# Side-chain swaps in a minibinder against a SET domain protein

The target was a SET domain-containing protein from Betaproteobacteria. Its binding site combined loops and helical segments, offering aromatic side chains and exposed backbone groups to a 79-residue minibinder. The binder met it mainly through one loop and the fourth helix that followed. All structures and effects described here were predicted by a model, and none was tested in the laboratory.

Target sequence: MHLKIGAAPVWVQDTGTPRGRGVFAARDFAVGEVVERAPVLVLDCSHYDLPPLLQKYTFSWKGLTGVHEGQAIALGYGGLYNHASPANLRYQADADNQCILFVAECAILTGEELTINYNGVCGSAYSENDRWFTAHAVAPLT

Starting binder: SSKLERLLAKFSPTAAEMLRILVHDVQEEGMTVEQALDRLQKSGAFGYFPGHRGKTPEEQAQELSDYLREKLRAILAAL

This is the structural model for those sequences.
Amino acid sequence: MHLKIGAAPVWVQDTGTPRGRGVFAARDFAVGEVVERAPVLVLDCSHYDLPPLLQKYTFSWKGLTGVHEGQAIALGYGGLYNHASPANLRYQADADNQCILFVAECAILTGEELTINYNGVCGSAYSENDRWFTAHAVAPLT
Amino acid sequence: SSKLERLLAKFSPTAAEMLRILVHDVQEEGMTVEQALDRLQKSGAFGYFPGHRGKTPEEQAQELSDYLREKLRAILAAL
């Protein structure tokens, strides 16, 4: 039996901020509920050889699967979630079905912005590494 | 130089600018490849690359350093 992937119950909207577009919950989600299963295209190349636009929107397939190389483009709304720490979604690869699952980390109400943590280990919603950038940031040198 | 710019044309604008700086530091300032990479990282330049989802910042910094090292050595050998 083949997996069926339907439309995610979300909407996309301009946030009115420098973050641009965001993805919002079209209904309530319980903790642990799958919000979106997004099919992926996995590109066999270095992240840094991608066109700059794609560098912003791809996922490390190795980082999510632990074993498979590549840069994953999420075909659903998965590339459009903005960053938060902690986020209200975690994400994980389903390599057998070539998709990424976006899962509610907490209870989410209709109309809330859905967020992921870009820096999370294996797609976790929180990362100690978000503090690493703040702790190691230096002013640009001339 | 026109030869360097032809070699850099294959790269994204951000990567090309980083490599241009690295080539200058090695060839004009007498740095080793490792010294040039360390200086570039300390300058905050790695922050101009978009984040890579699903990896920690430390993993991304190491991978970017490895990428630039490989390309820098190839460019220097071709010059």

Each round made one or two swaps in the parent, meaning the best binder up to that point.

## The binder loop and the adjoining helix

In round 1, His52→Asn made the binder more likely to bind, by the model. Like histidine, asparagine at this loop position lay against target His47 and Ser60 and hydrogen-bonded to target Gln71. It added a hydrogen bond to His47, while binder Pro50 and Arg53 gained backbone hydrogen bonds. The smaller polar side chain may have let the loop settle more closely, and it was carried forward.

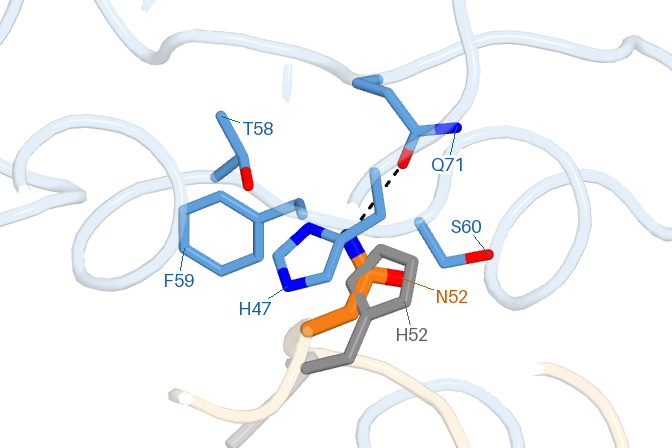
His52→Asn near target His47, Ser60 and Gln71, with the old side chain gray, the new one orange and target residues blue. Dashes in these pictures mark polar contacts in a single prediction; only those that persist from model to model count as bonds in the text.

Round 2, Asn52→Phe + Glu63→Asn, made predicted binding far less likely. In the parent, Asn52 had bonded to target His47 and Gln71, and Glu63 on the fourth helix had grazed target Tyr48. The variant could not be placed reliably, so neither its contacts nor the share of each swap could be read.

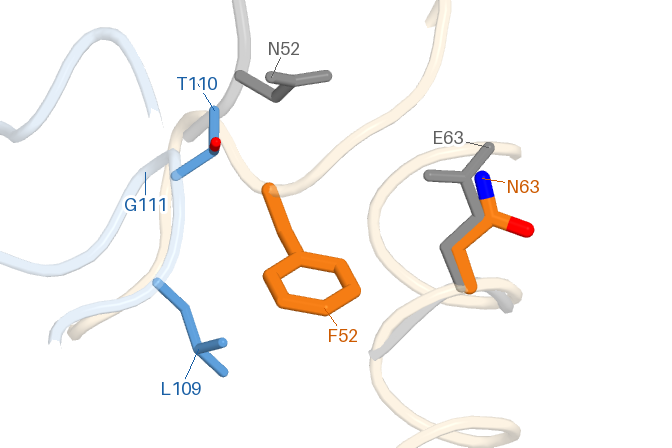
Asn52→Phe + Glu63→Asn, with the old binder overlaid on the new pose near target Leu109, Thr110 and Gly111.

Arg53→Glu + Glu58→Asp, in round 3, also left the binder far less likely to bind in the model. Arg53 had rested among target Tyr57, Phe59 and Tyr118, hydrogen-bonding to Tyr118 and to the target backbone at Lys56, Tyr57 and Gly79. Helix residue Glu58 had bonded to target Asn129. Glutamate cannot donate hydrogen bonds as arginine does, a plausible cause, although the paired swaps and an uncertain pose left this unresolved.

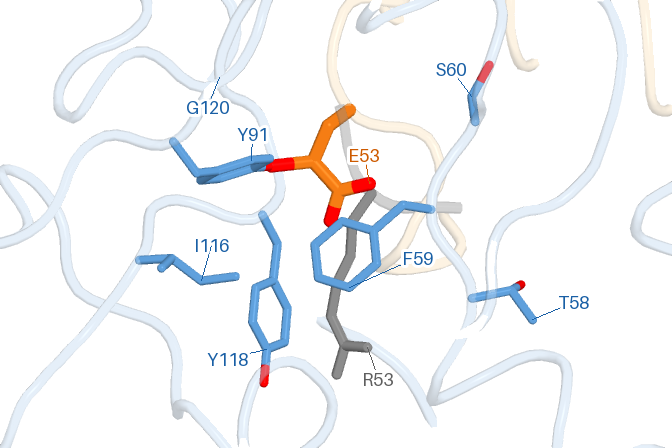
Arg53→Glu near target Phe59, Tyr91 and Tyr118.

Round 4 tried Arg53→Trp alone, and the model judged binding far less likely. Tryptophan kept the aromatic neighbours and the backbone pairing with target Thr58 and Ser60, but lost arginine's side-chain hydrogen bonds. The binder shifted, and its Gly54 lost a backbone bond to target Tyr118. Aromatic bulk apparently could not replace arginine's polar tip.

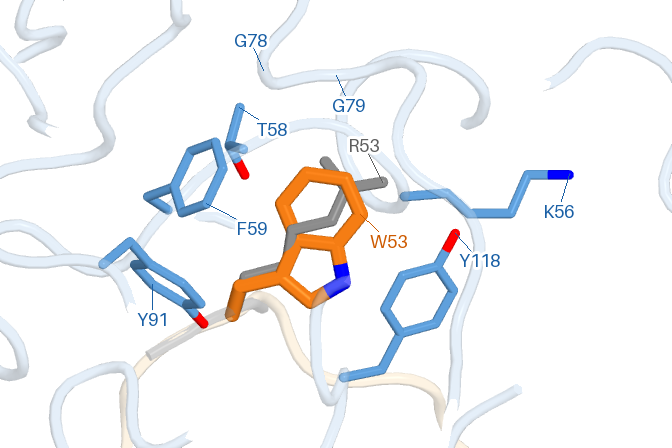
Arg53→Trp among target Lys56, Phe59, Gly79 and Tyr118.

With Pro13→Thr + Gln60→Ile in round 5, computed binding became far less likely. Pro13, in the second helix, had no lasting target contact, whereas Gln60, in the fourth, had touched target Trp132 and made a backbone hydrogen bond to target Tyr48. No dependable pose emerged. The branched isoleucine may have fitted poorly, or losing proline may have disturbed the fold.

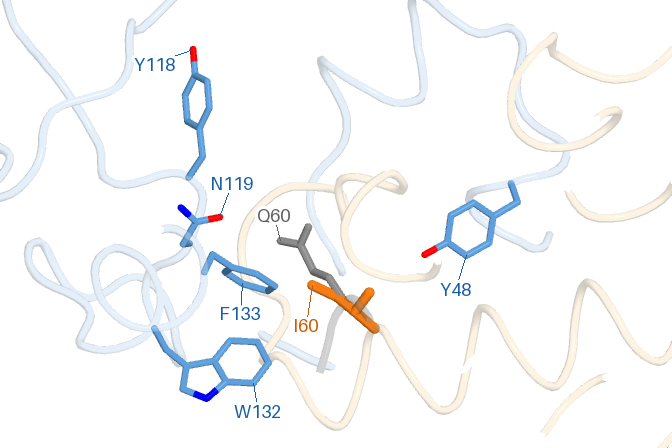
Gln60→Ile near target Tyr48, Trp132 and Phe133.

Round 6 combined Asn52→Leu + Arg53→Met and was less likely to bind, by the model. Leucine still touched target His47 and Ser60, and methionine lay against target Tyr57, Phe59 and Tyr118, but the side-chain hydrogen bonds at both positions were gone. Flexible methionine may have mimicked arginine's hydrocarbon stem, though its effect was not isolated.

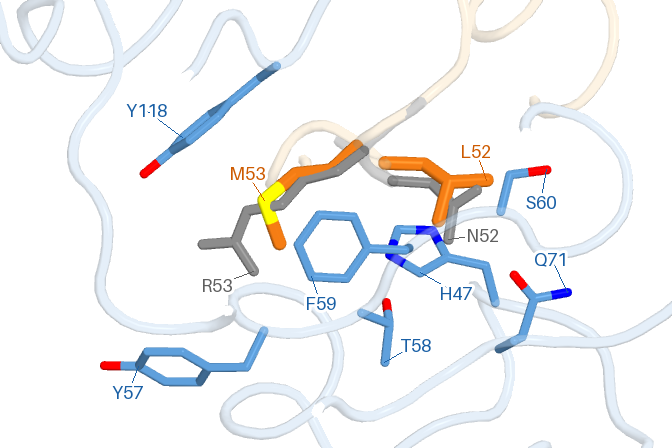
Asn52→Leu + Arg53→Met beside target His47, Phe59, Gln71 and Tyr118.

The model rated Arg53→Ile, in round 7, far less likely to bind. Isoleucine preserved the backbone pairing and touched target Phe59, Tyr91, Ile116 and Tyr118, but had neither arginine's reach nor its hydrogen-bond donors. As with tryptophan, hydrophobic contact seemed insufficient in this pocket.

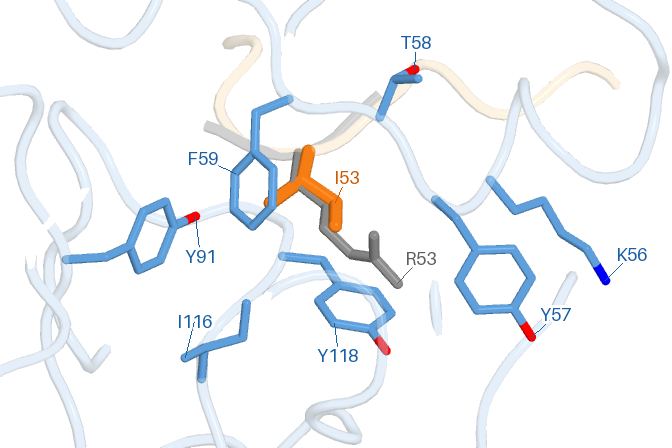
Arg53→Ile among target Phe59, Tyr91, Ile116 and Tyr118.

## Around the target's aromatic side chains

In round 8, Gly51→Pro made the binder far more likely to bind, according to the model. Glycine had only brushed the target, whereas the proline ring nestled against target Tyr118, Trp132 and Phe133. Proline suits aromatic faces and restricts a loop's motion, and both properties may have helped. Binder Glu63 also gained a hydrogen bond to target Tyr48, although Asn52 lost its contacts with target Ser60 and Gln71. Pro51 joined Asn52 in the parent.

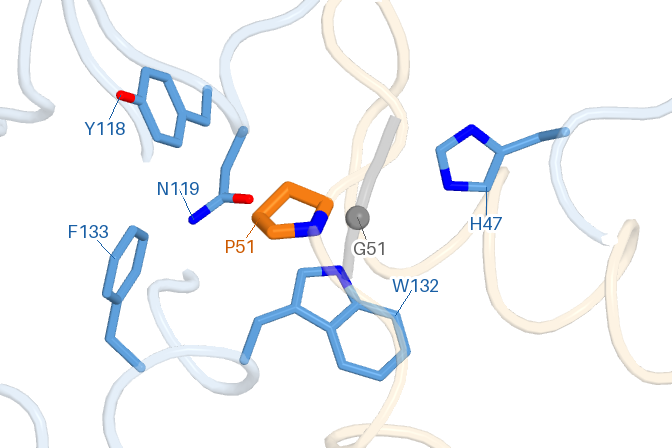
Gly51→Pro beside target Tyr118, Trp132 and Phe133.

Round 9, Gly47→Ile + Gln60→Tyr, was predicted to be far less likely to bind. Loop position 47 traded a backbone hydrogen bond to target His136 for contact with target Ala137. Tyrosine gave up glutamine's hydrogen bond and packing with target Trp132 and only skimmed target Tyr48. Either loss could have mattered.

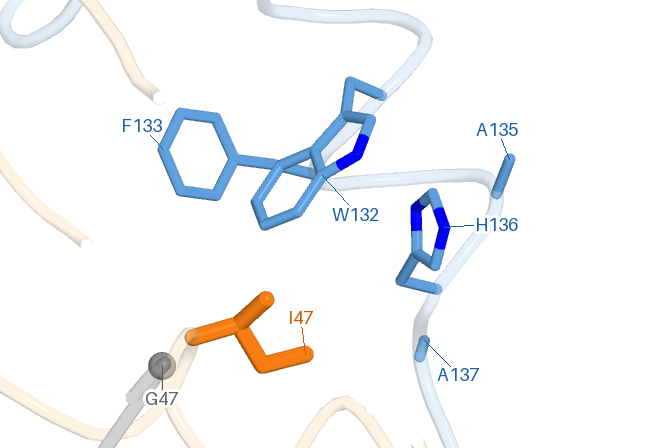
Gly47→Ile near target Trp132, His136 and Ala137.

Asn52→Tyr, in round 10, made modelled binding far less likely. Asparagine had touched only target His47 in this parent, and tyrosine added contact with target Ser60 and a hydrogen bond to target Gln71. Elsewhere, however, binder Phe49, Gln60 and Glu63 lost interactions with target Gln55, Trp132 and Tyr48, respectively. The large ring may have gained local contact at the expense of the wider fit.

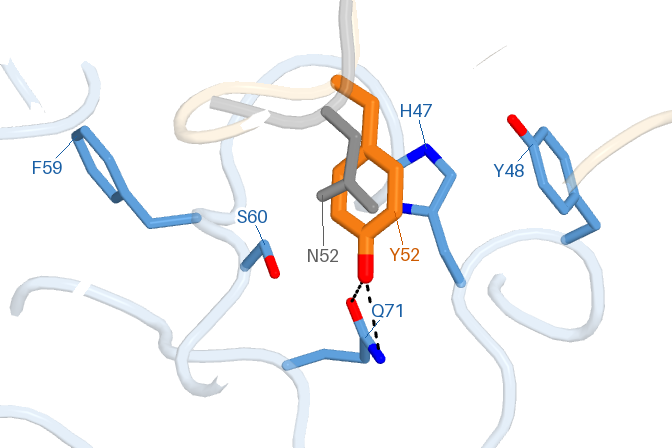
Asn52→Tyr beside target His47, Ser60 and Gln71.

After Tyr67→Gly in round 11, the binder was far less likely to bind, by the model. This fourth-helix tyrosine had covered target Ser46, Tyr48 and Asp49 and hydrogen-bonded to Asp49. Glycine kept none of those contacts and may also have loosened the helix. A new salt bridge from binder Lys71 to target Asp49 evidently did not compensate.

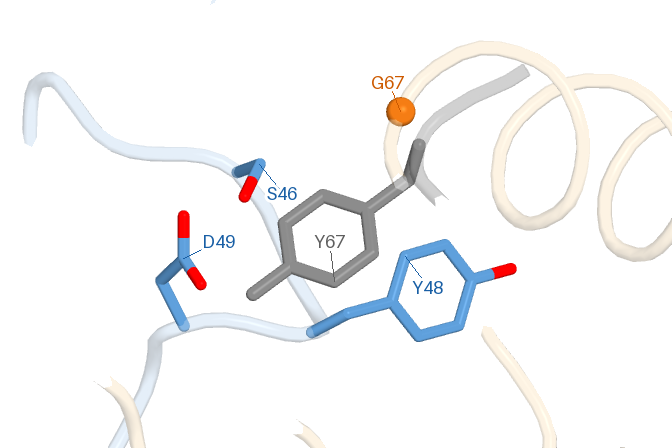
Tyr67→Gly opposite target Ser46, Tyr48 and Asp49.

## The loop's flanks and centre

Round 12 brought Lys55→Phe + Glu63→Asp, which the model found more likely to bind. Phenylalanine kept lysine's contacts with target Ser60 and Gly63 and added target Lys62, while aspartate held target Tyr48 as glutamate had. Binder Ser12 and Asn52 gained hydrogen bonds to the target backbone. Replacing a positive charge near Lys62 with a nonpolar surface may have helped, but neither swap was tried alone. Both were carried forward.

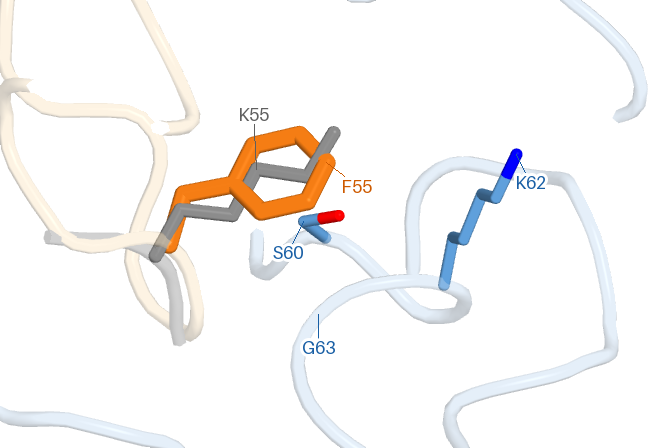
Lys55→Phe beside target Ser60, Lys62 and Gly63.

In round 13, Phe55→Met left predicted binding about as likely as before. Methionine retained only the contact with target Ser60, suggesting that neither an aromatic ring nor contact with target Lys62 and Gly63 was essential. The parent kept phenylalanine.

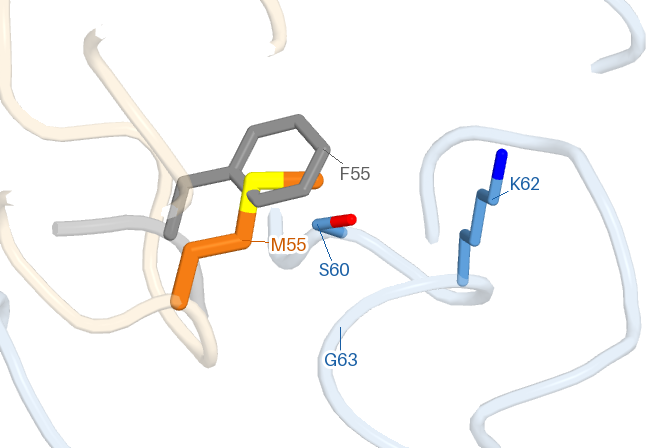
Phe55→Met beside target Ser60, Lys62 and Gly63.

Phe55→Gly, in round 14, was far less likely to bind in the model. Glycine scarcely reached the patch around target Ser60, and binder Ser12, Phe49 and Arg53 each lost an interaction. Position 55 seemed to need a substantial side chain, whether to cover the target or to steady the loop.

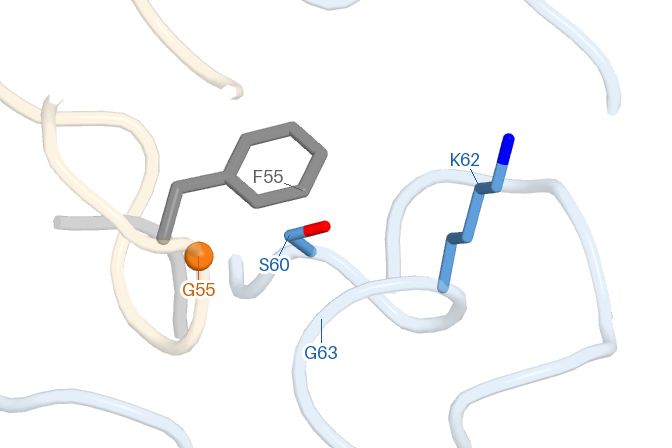
Phe55→Gly near target Ser60, Lys62 and Gly63.

Round 15 paired Phe49→Ser + Arg53→Phe, and computed binding became far less likely. Serine lost the loop's packing against target Tyr48 and Gln55. Phenylalanine at 53 sat among the pocket's aromatic residues without arginine's side-chain hydrogen bonds, and binder Ser12 and Asp63 let go of target Tyr48. Earlier rounds pointed toward the missing arginine, though serine may have contributed.

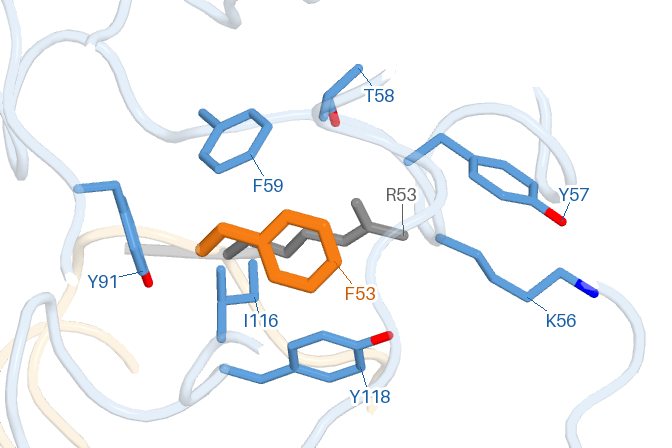
Arg53→Phe among target Tyr57, Phe59 and Tyr118.

With Phe49→Val + Glu58→Lys in round 16, the modelled likelihood of binding was essentially unchanged. Valine still touched target Tyr48 but not Gln55, and lysine lost glutamate's hydrogen bond to target Asn129. Both lost contacts appeared dispensable, unless the swaps offset each other. Neither swap was kept.

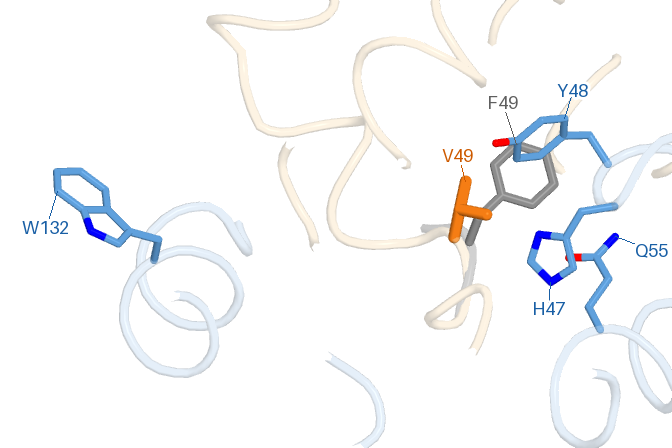
Phe49→Val near target Tyr48, Gln55 and Trp132.

Round 17, Asn52→Asp, was about as likely to bind as the parent, by the model. The similarly sized aspartate kept the contacts with target His47 and Ser60 and added a hydrogen bond to target Gln71, while binder Arg53 and Asp63 each lost an interaction. Compact shape seemed to matter more here than charge, and asparagine stayed.

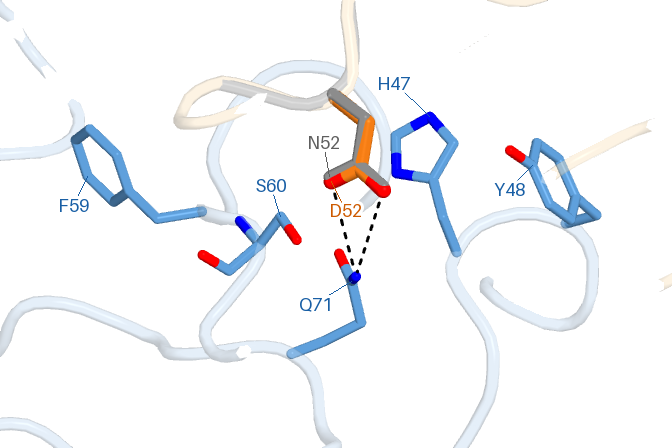
Asn52→Asp beside target His47, Ser60 and Gln71.

## The whole interface

The best design was that of round 12, carrying Gly51→Pro + His52→Asn + Lys55→Phe + Glu63→Asp. By the model, it was far more likely to bind than the starting binder, and its interface was predicted with confidence.

Best binder: SSKLERLLAKFSPTAAEMLRILVHDVQEEGMTVEQALDRLQKSGAFGYFPPNRGFTPEEQAQDLSDYLREKLRAILAAL

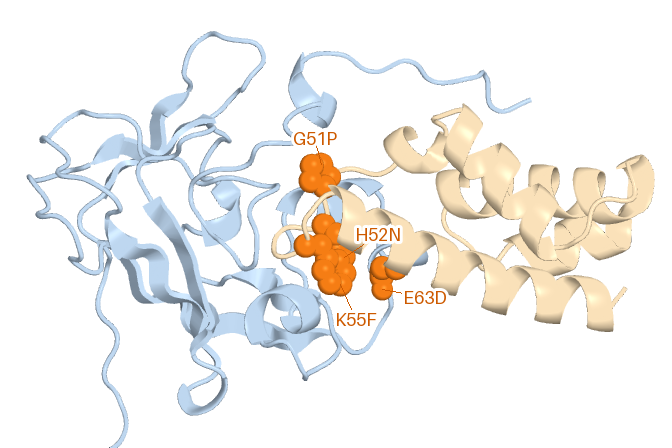
The whole complex, with the target pale blue, the binder pale orange and side chains that differ from the start as orange spheres.

The predictions favored a binder loop centred on Arg53, reaching past aromatic side chains to hydrogen-bond with the target backbone. Around it, they preferred proline at 51 against target Tyr118, Trp132 and Phe133, a compact polar residue such as asparagine or aspartate at 52, and a sizeable nonpolar one such as phenylalanine or methionine at 55. On the fourth helix, they favored Tyr67 over target Tyr48 and Asp49, with Asp63 and Leu64 also meeting Tyr48.

They argued against replacing Arg53, putting a large ring at 52, or reducing 55 or 67 to glycine. Keeping binder Gln60 looked prudent, while valine at 49 and lysine at 58 seemed tolerated, although those positions were changed only in paired swaps.